Scientist: The target is the ATP synthase epsilon chain from Alteromonadaceae: MNLDILLPNKVFAKHKNVLRVIVETLEGSYGILPNRRDCTAALAPGILTYEIESGKEIYIAIDQGIVVKKGNDVLVSVRQAIQGIGLSQLREAIKAEFLTLDEKQQEIRFAMDKLESSFLQRLTEFSTGAR

The starting antibody Fv, numbered sequentially along its heavy (H:) and light (L:) chains, is: VH: EVQLVESGGGLVQPGRSLRLSCAASGFTFDVIADHWVRQAPGKGLEWVSGIDDQGSDKDYADSVKGRFTISRDNAKNSLYLQMNSLRAEDTALYYCAKDVLTDEDNYILTLYWGQGTLVTVSS VL: DIQMTQSPSSLSASVGDRVTITCRASQSIFLVLNWFQHKPGKAPKLLIYGASSLQSGVPSRFSGSGSGTDFTLTISSLQPEDFATYYCQQTLSFPLWTFGQGTKLEIK

The predicted pose of the binder on its target:
Amino acid sequence: MNLDILLPNKVFAKHKNVLRVIVETLEGSYGILPNRRDCTAALAPGILTYEIESGKEIYIAIDQGIVVKKGNDVLVSVRQAIQGIGLSQLREAIKAEFLTLDEKQQEIRFAMDKLESSFLQRLTEFSTGAR
Amino acid sequence: EVQLVESGGGLVQPGRSLRLSCAASGFTFDVIADHWVRQAPGKGLEWVSGIDDQGSDKDYADSVKGRFTISRDNAKNSLYLQMNSLRAEDTALYYCAKDVLTDEDNYILTLYWGQGTLVTVSS
Amino acid sequence: DIQMTQSPSSLSASVGDRVTITCRASQSIFLVLNWFQHKPGKAPKLLIYGASSLQSGVPSRFSGSGSGTDFTLTISSLQPEDFATYYCQQTLSFPLWTFGQGTKLEIK
Repeated sequence: MNLDILLPNKVFAKHKNVLRVIVETLEGSYGILPNRRDCTAALAPGILTYEIESGKEIYIAIDQGIVVKKGNDVLVSVRQAIQGIGLSQLREAIKAEFLTLDEKQQEIRFAMDKLESSFLQRLTEFSTGAR
Repeated sequence: EVQLVESGGGLVQPGRSLRLSCAASGFTFDVIADHWVRQAPGKGLEWVSGIDDQGSDKDYADSVKGRFTISRDNAKNSLYLQMNSLRAEDTALYYCAKDVLTDEDNYILTLYWGQGTLVTVSS
Repeated sequence: DIQMTQSPSSLSASVGDRVTITCRASQSIFLVLNWFQHKPGKAPKLLIYGASSLQSGVPSRFSGSGSGTDFTLTISSLQPEDFATYYCQQTLSFPLWTFGQGTKLEIK
């Protein structure tokens, strides 16, 4: 498989002959293999893992985005990615940089919606992403 | 034992070309990128160019973009830098360097460096 | 491009001194920062990786700290063999790197 990881302003990484890709989706961990059906999924902030021909696994911290498998091509489009530091440090970076931004954005939206409001319960029902 | 040996440096006139080589030996399969780094007399280290292990992802410092071309030959375990339209400011000691991926820790570390090859661009 | 700025550009110190060198990135590089020691006539030597992890064979008097944009290399008790030029390196923009301009550490 061919794996491309894209940021809004550049290609983060490109790899040929990738044996498998593992991503964290909003529905859980998902494996992408050669000769499987095409798919599209929403990515949660998490660790992307891919395996190259030598059997080596490579880990990348990614922010929210999408993954598309089309034939032999896997395209990952995310807002931010981090590589080249340890797996524990990648997990720390996700917590500090990716989740905190999302939490702040949600707090701002909820604060604006809740000026003197008792709508917390309705907003909680709204925030499941089921729409 | 891992070794990197640069070659192809020398004295050339401005506007001419040189081709640097870096021969690698003793490597297993943990190398994921190759780089050229230079140090001009009295100056610090300057990254020049990098290439991934498959030769598909390349990049260049703005100061050399359009004039220098990085390439690799995996069958010969060699890295190259084609330097065209050389200028006096390209005078430097040129190192090759290799990034390794640590399997247990997932770090990308620039652990291996050559001894350098001197390029002098002068009239 | 990510620019790396070191401070000071040069430093004079005596054996046994505590030395601190700083590195600032023009944008967040998280923890993706390395420190190198470079002596004339030798290849650069990796000291610290991932901002704070000590490379094998490097004496424990070397330490690194920081995250985001501000990073520090500390030598707790300077030894005669520590007189060299020190560089920070960002590798977040793989395969593109940038080095700081260097800090020359000289004997007082």

Colleague: All the structures and outcomes here come from computation, not from measurement.

Scientist: Is H:Asp52→Asn predicted to be good or bad for binding?

Colleague: Good, so this design becomes the current lead. In CDR-H2, H:Asp52 only grazes the target's Lys14, whereas asparagine hydrogen-bonds to that residue's backbone. The two side chains are nearly the same size, but the amide can donate a hydrogen bond and a charged carboxylate cannot. That probably makes it a better partner for this target strand.

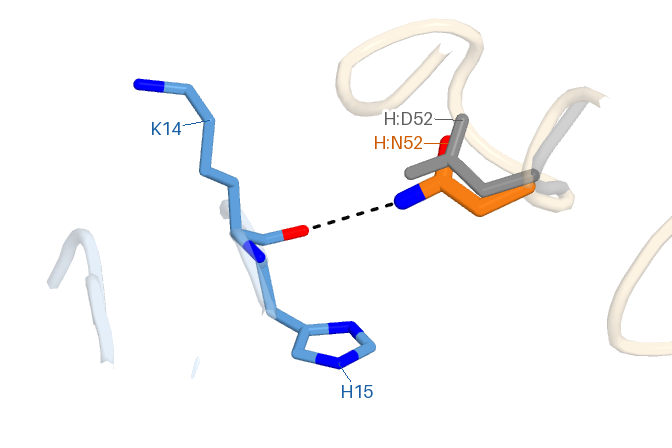
H:Asp52→Asn beside target Lys14 and His15, with the old side chain gray, the new one orange and target residues blue. Each close-up shows one of several predicted models, with close polar atoms joined by dashes; only those that persist from model to model count as bonds in the text.

Scientist: Would you expect H:Asp57→Leu to improve on the current lead?

Colleague: Yes, it is a predicted improvement, and it joins H:Asn52 in the current lead. The aspartate, also in CDR-H2, merely brushes target Phe12, Ala13 and Lys14. Leucine rests against target Val11, and neighboring H:Ser56 now packs against Lys14. The likely benefit is that a charge doing little work gives way to a nonpolar side chain that can cover nonpolar surface.

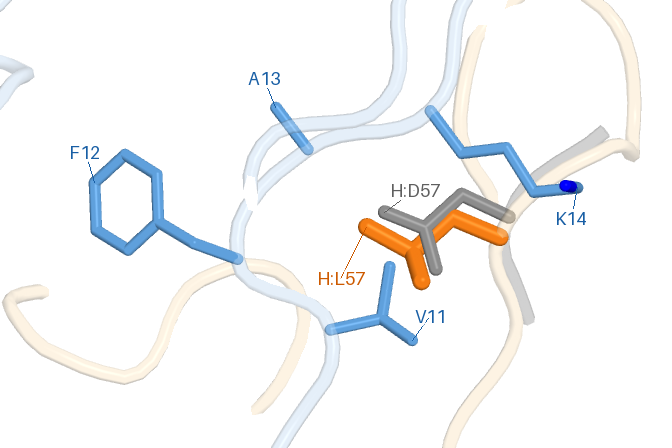
H:Asp57→Leu alongside target Val11, Phe12, Ala13 and Lys14.

Scientist: Estimate whether H:Ile108→Val improves, impairs or maintains binding.

Colleague: It likely maintains it, and the current lead keeps isoleucine. This CDR-H3 residue lies against Gln83 and Gly84 in a target loop, with a main-chain hydrogen bond to Gly84. The shorter valine gives up Gln83 but preserves both the packing and the bond at Gly84, which suggests those matter more than the extra reach.

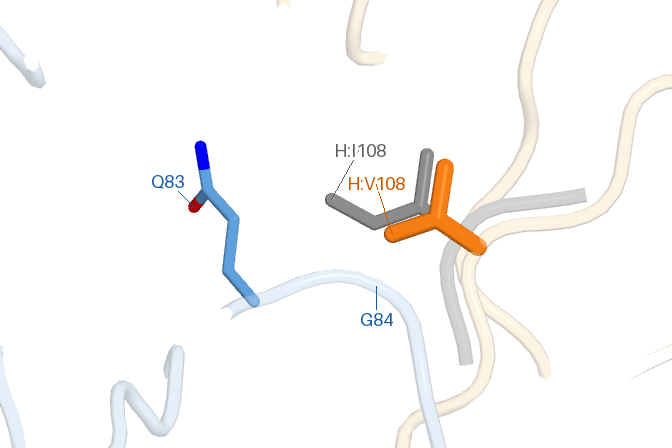
H:Ile108→Val next to target Gln83 and Gly84.

Scientist: What impact does H:Asn52→Gln have on binding strength?

Colleague: Predicted strength is about the same, so asparagine stays. Glutamine carries the same amide on a longer arm and still bonds to the backbone of target Lys14. Next door, H:Asp53 loses its hydrogen bond to target His15, at no evident net cost. The amide seems to count for more than the exact length.

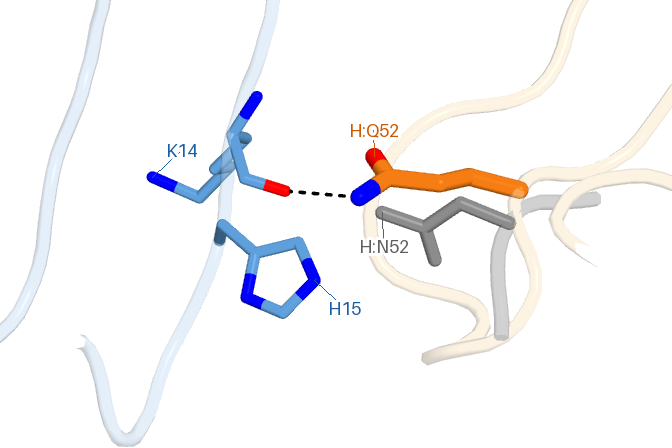
H:Asn52→Gln with target Lys14 and His15.

Scientist: And H:Tyr107→His, good or bad?

Colleague: Neither, by the predictions, and the current lead is unchanged. In CDR-H3, the tyrosine lies across target Ile85, Gly86 and Gln89 and hydrogen-bonds to Gln89. Histidine retains that bond and the packing on Ile85 and Gly86. It no longer packs against Gln89, but adds a bond to the Gly86 backbone, so the smaller polar ring appears to make an even trade.

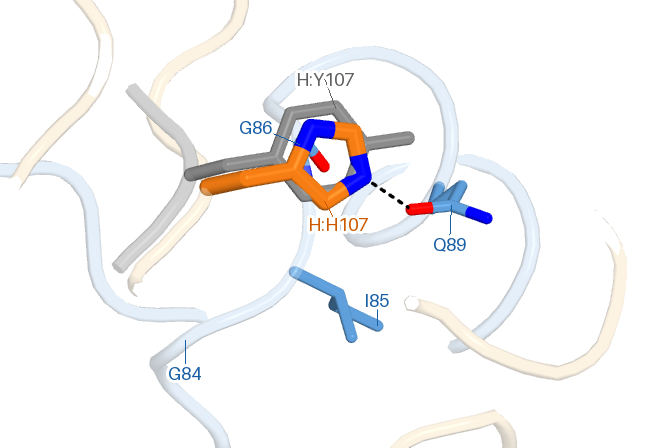
H:Tyr107→His among target Gly84, Ile85, Gly86 and Gln89.

Scientist: Is H:Asp105→Thr predicted to be a step up from the current lead?

Colleague: No, the two are roughly equal, and aspartate remains. H:Asp105, in CDR-H3, makes a backbone-to-backbone hydrogen bond with target Leu87. With threonine that bond disappears, leaving only glancing contact with Ile85, Gly86 and Leu87. Meanwhile H:Asn106 picks up a bond to the target's Ile85 backbone, which may make up the difference.

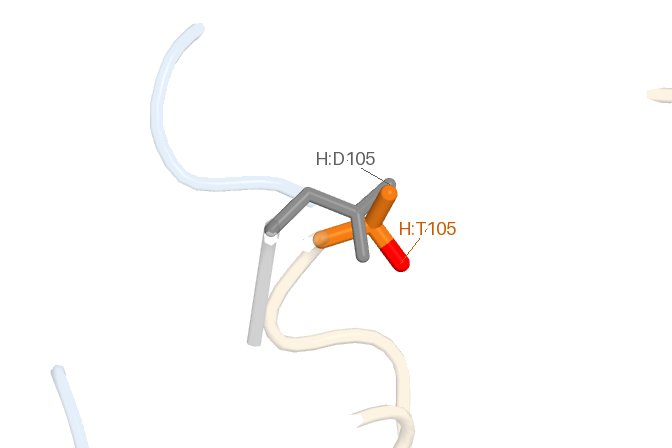
H:Asp105→Thr, with no target residue near enough to be drawn.

Scientist: Would L:Val32→Pro improve, impair or maintain binding?

Colleague: It likely impairs it, so the replacement is dropped. The CDR-L1 valine sits against target Ile85, and proline touches both Ile85 and Ile82. The surroundings shift, though. L:Phe30 leaves target Gln80 and gains Ile85, Glu92 and Ala93, while the backbone of L:Gly50 loses its hydrogen bond to target Gln89. Proline restricts the main chain and lacks a backbone NH, so it may reshape the loop at a cost the added packing cannot repay.

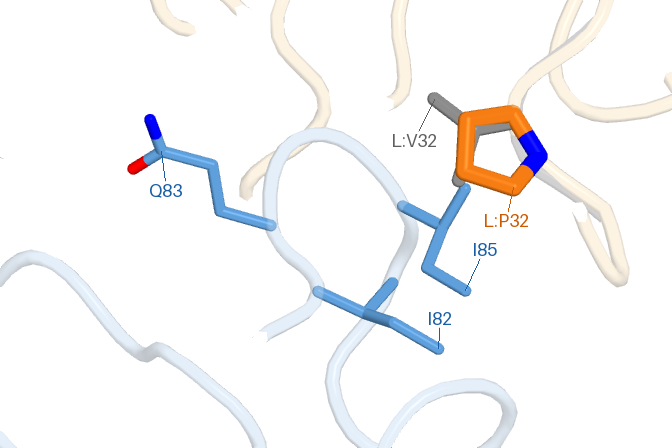
L:Val32→Pro near target Ile82, Gln83 and Ile85.

Scientist: How does H:Leu57→Tyr affect binding strength?

Colleague: It decreases in the prediction, and the current lead holds on to leucine. Tyrosine keeps the packing on target Val11, bonds to its backbone and also reaches Lys14. Elsewhere, H:Ser56 moves from target Lys14 to Lys16, H:Asn106 gains a bond to the Ile85 backbone, and the backbone of L:Ser93 loses its bond to target Lys10. The contacts alone don't settle why this is worse, but a bulky, rigid ring may fit only by displacing its neighbors.

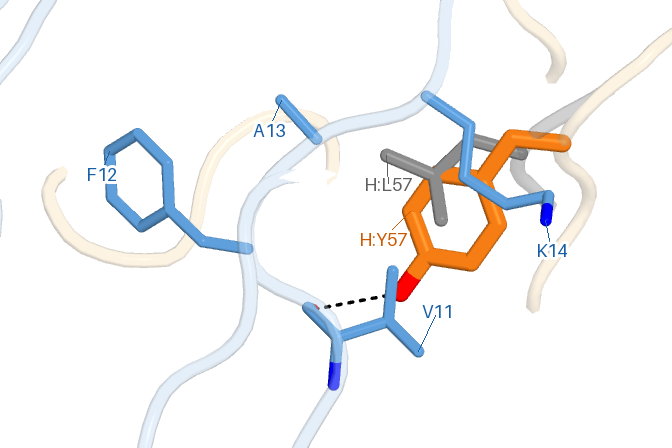
H:Leu57→Tyr beside target Val11, Phe12, Ala13 and Lys14.

Scientist: Is H:Leu101→Gly good or bad for binding?

Colleague: Bad, as modelled, so it is not carried forward. This CDR-H3 leucine leans on target Lys56, while glycine has no lasting contact with the target. Farther along the loop, H:Tyr107 loses its packing and hydrogen bond with Gln89, and H:Ile108 loses Gln83. New hydrogen bonds from H:Asp30 to target Ser54 and from the H:Val100 backbone to Lys56 don't compensate, nor does H:Leu57 reaching Lys14. Glycine probably both removes useful nonpolar surface and loosens the loop.

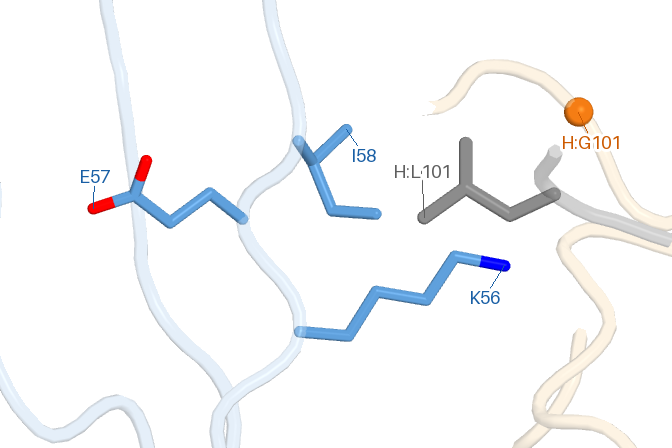
H:Leu101→Gly facing target Lys56, Glu57 and Ile58.

Scientist: Do the predictions put L:Ser28→Val ahead of the current lead?

Colleague: No, about level with it, and serine stays. Neither side chain makes a persistent target contact from this CDR-L1 position. Added hydrophobicity presumably offers little when there is nothing to bury it against.

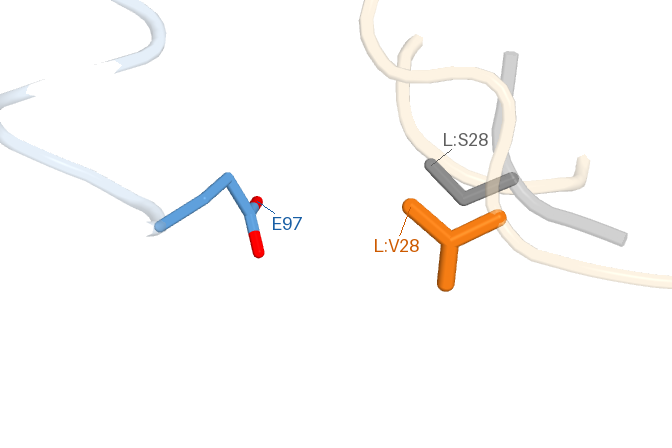
L:Ser28→Val with target Glu97.

Scientist: What is your estimate for H:Leu57→Met: improved, impaired or maintained binding?

Colleague: Likely maintained, which leaves leucine in place. Methionine trades the contact with target Val11 for packing along Phe12, Ala13 and Lys14, and H:Asp53 loses its bond to His15. So Val11 itself is not essential. Taken with aspartate and tyrosine, this suggests the position suits a medium-sized nonpolar chain that can adapt to the strand.

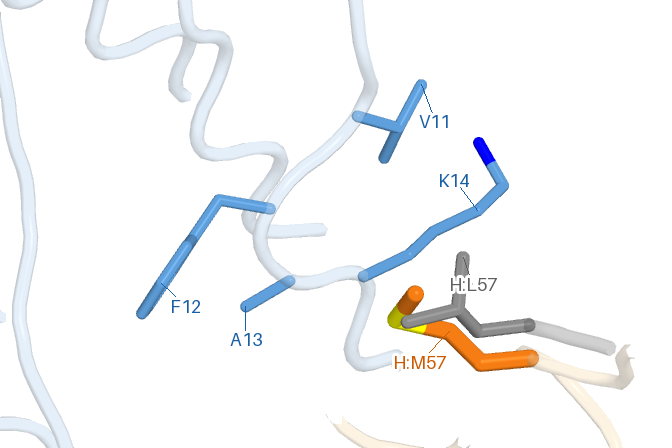
H:Leu57→Met along target Val11, Phe12, Ala13 and Lys14.

Scientist: What does H:Asn106→Arg do to binding strength?

Colleague: Predicted strength is essentially unaffected, and the current lead retains asparagine. That CDR-H3 residue packs against target Tyr59 and bonds to its backbone. Arginine keeps the packing and bonds to the Glu57 backbone instead, but it also brings a positive charge close to target Lys56. Any benefit from the longer side chain may be offset by that repulsion.

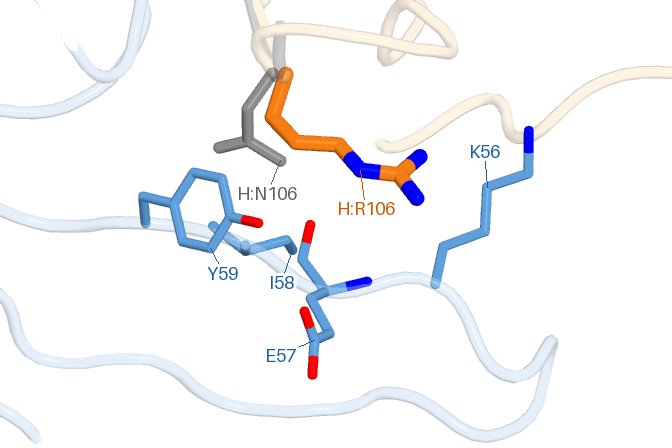
H:Asn106→Arg near target Lys56, Glu57, Ile58 and Tyr59.

Scientist: Good or bad for binding: L:Ser52→Leu?

Colleague: Neither is predicted, so serine remains. From this CDR-L2 position, both serine and leucine only skim target Gln89. The larger side chain finds no real packing, which probably explains why little changes.

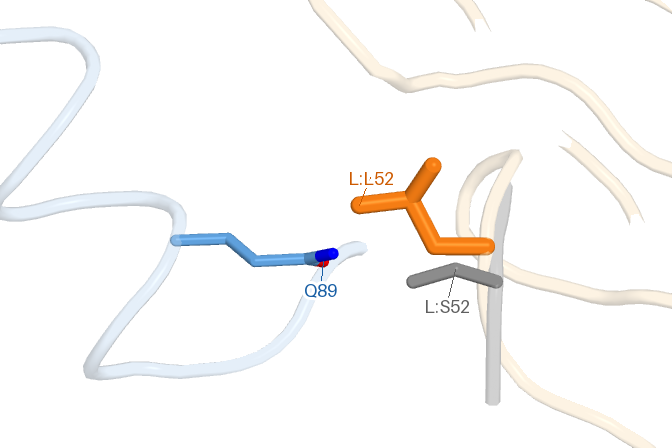
L:Ser52→Leu beside target Gln89.

Scientist: Is H:Tyr107→Arg expected to beat the current lead?

Colleague: No, it comes out roughly equal, and tyrosine stays. Arginine packs only against target Gly86, giving up Ile85 and both interactions with Gln89, while H:Asp30 gains a hydrogen bond to target Ser54. The contacts don't readily explain why those losses cost so little. As with histidine, the position looks more tolerant than tyrosine's contacts would imply.

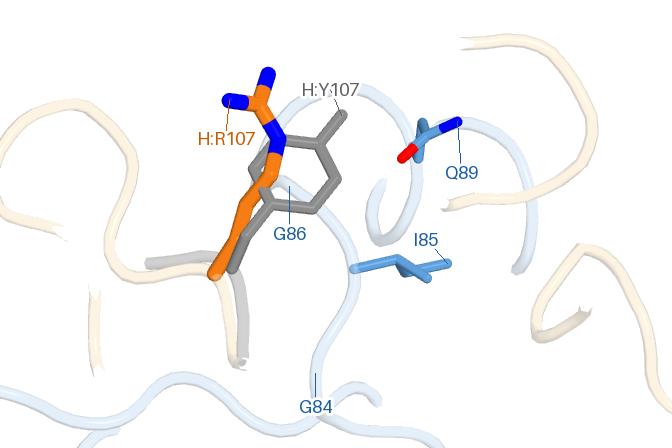
H:Tyr107→Arg among target Gly84, Ile85, Gly86 and Gln89.

Scientist: Which design is best overall?

Colleague: The one carrying H:Asp52→Asn + H:Asp57→Leu. It is predicted to be far better than the start, with a confidently modelled interface. Its sequence is: VH: EVQLVESGGGLVQPGRSLRLSCAASGFTFDVIADHWVRQAPGKGLEWVSGINDQGSLKDYADSVKGRFTISRDNAKNSLYLQMNSLRAEDTALYYCAKDVLTDEDNYILTLYWGQGTLVTVSS VL: DIQMTQSPSSLSASVGDRVTITCRASQSIFLVLNWFQHKPGKAPKLLIYGASSLQSGVPSRFSGSGSGTDFTLTISSLQPEDFATYYCQQTLSFPLWTFGQGTKLEIK

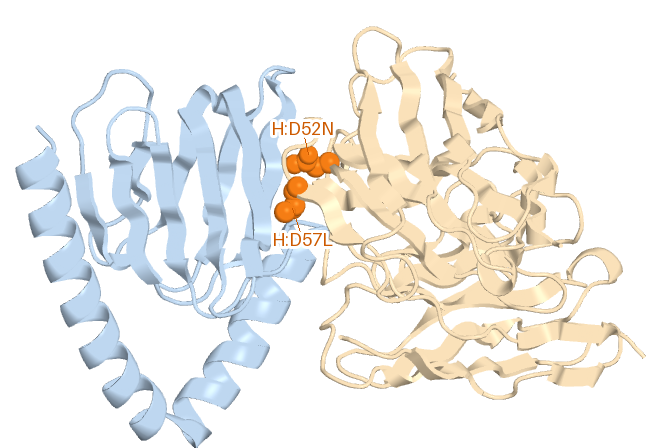
The whole final complex, with the target pale blue, the binder pale orange and the side chains that differ from the start as orange spheres.

Scientist: So what does this target want from a binder?

Colleague: Along the target's stretch from Lys10 to Lys16, the predictions favor hydrogen bonds to the backbone and modest nonpolar packing. That means an amide at H:52 and leucine or methionine at H:57, with H:Asp53, H:Gln54, H:Ser56 and L:Ser93 supplying further bonds.

At target Lys56, they favor keeping leucine at H:101. H:Asp30 also packs there and H:Asp103 forms a salt bridge, though neither is varied in these designs.

Across target Gln80 to Gln89, CDR-H3 makes backbone bonds to Gly84 and Leu87, while L:Phe30, L:Val32 and L:Leu92 cover Ile82 and Ile85. Target Gln89 meets H:Tyr107, L:Leu31 and L:Gly50. Isoleucine or valine serves at H:108, and H:105 to H:107 accept the polar alternatives tried, one at a time.

The predictions argue against aspartate at H:52 or H:57, tyrosine at H:57, glycine at H:101 and proline at L:32, and show no reward for nonpolar side chains at the peripheral L:28 and L:52. Above all, they favor local gains that leave the rest of the interface seated, since new contacts can accompany a worse design.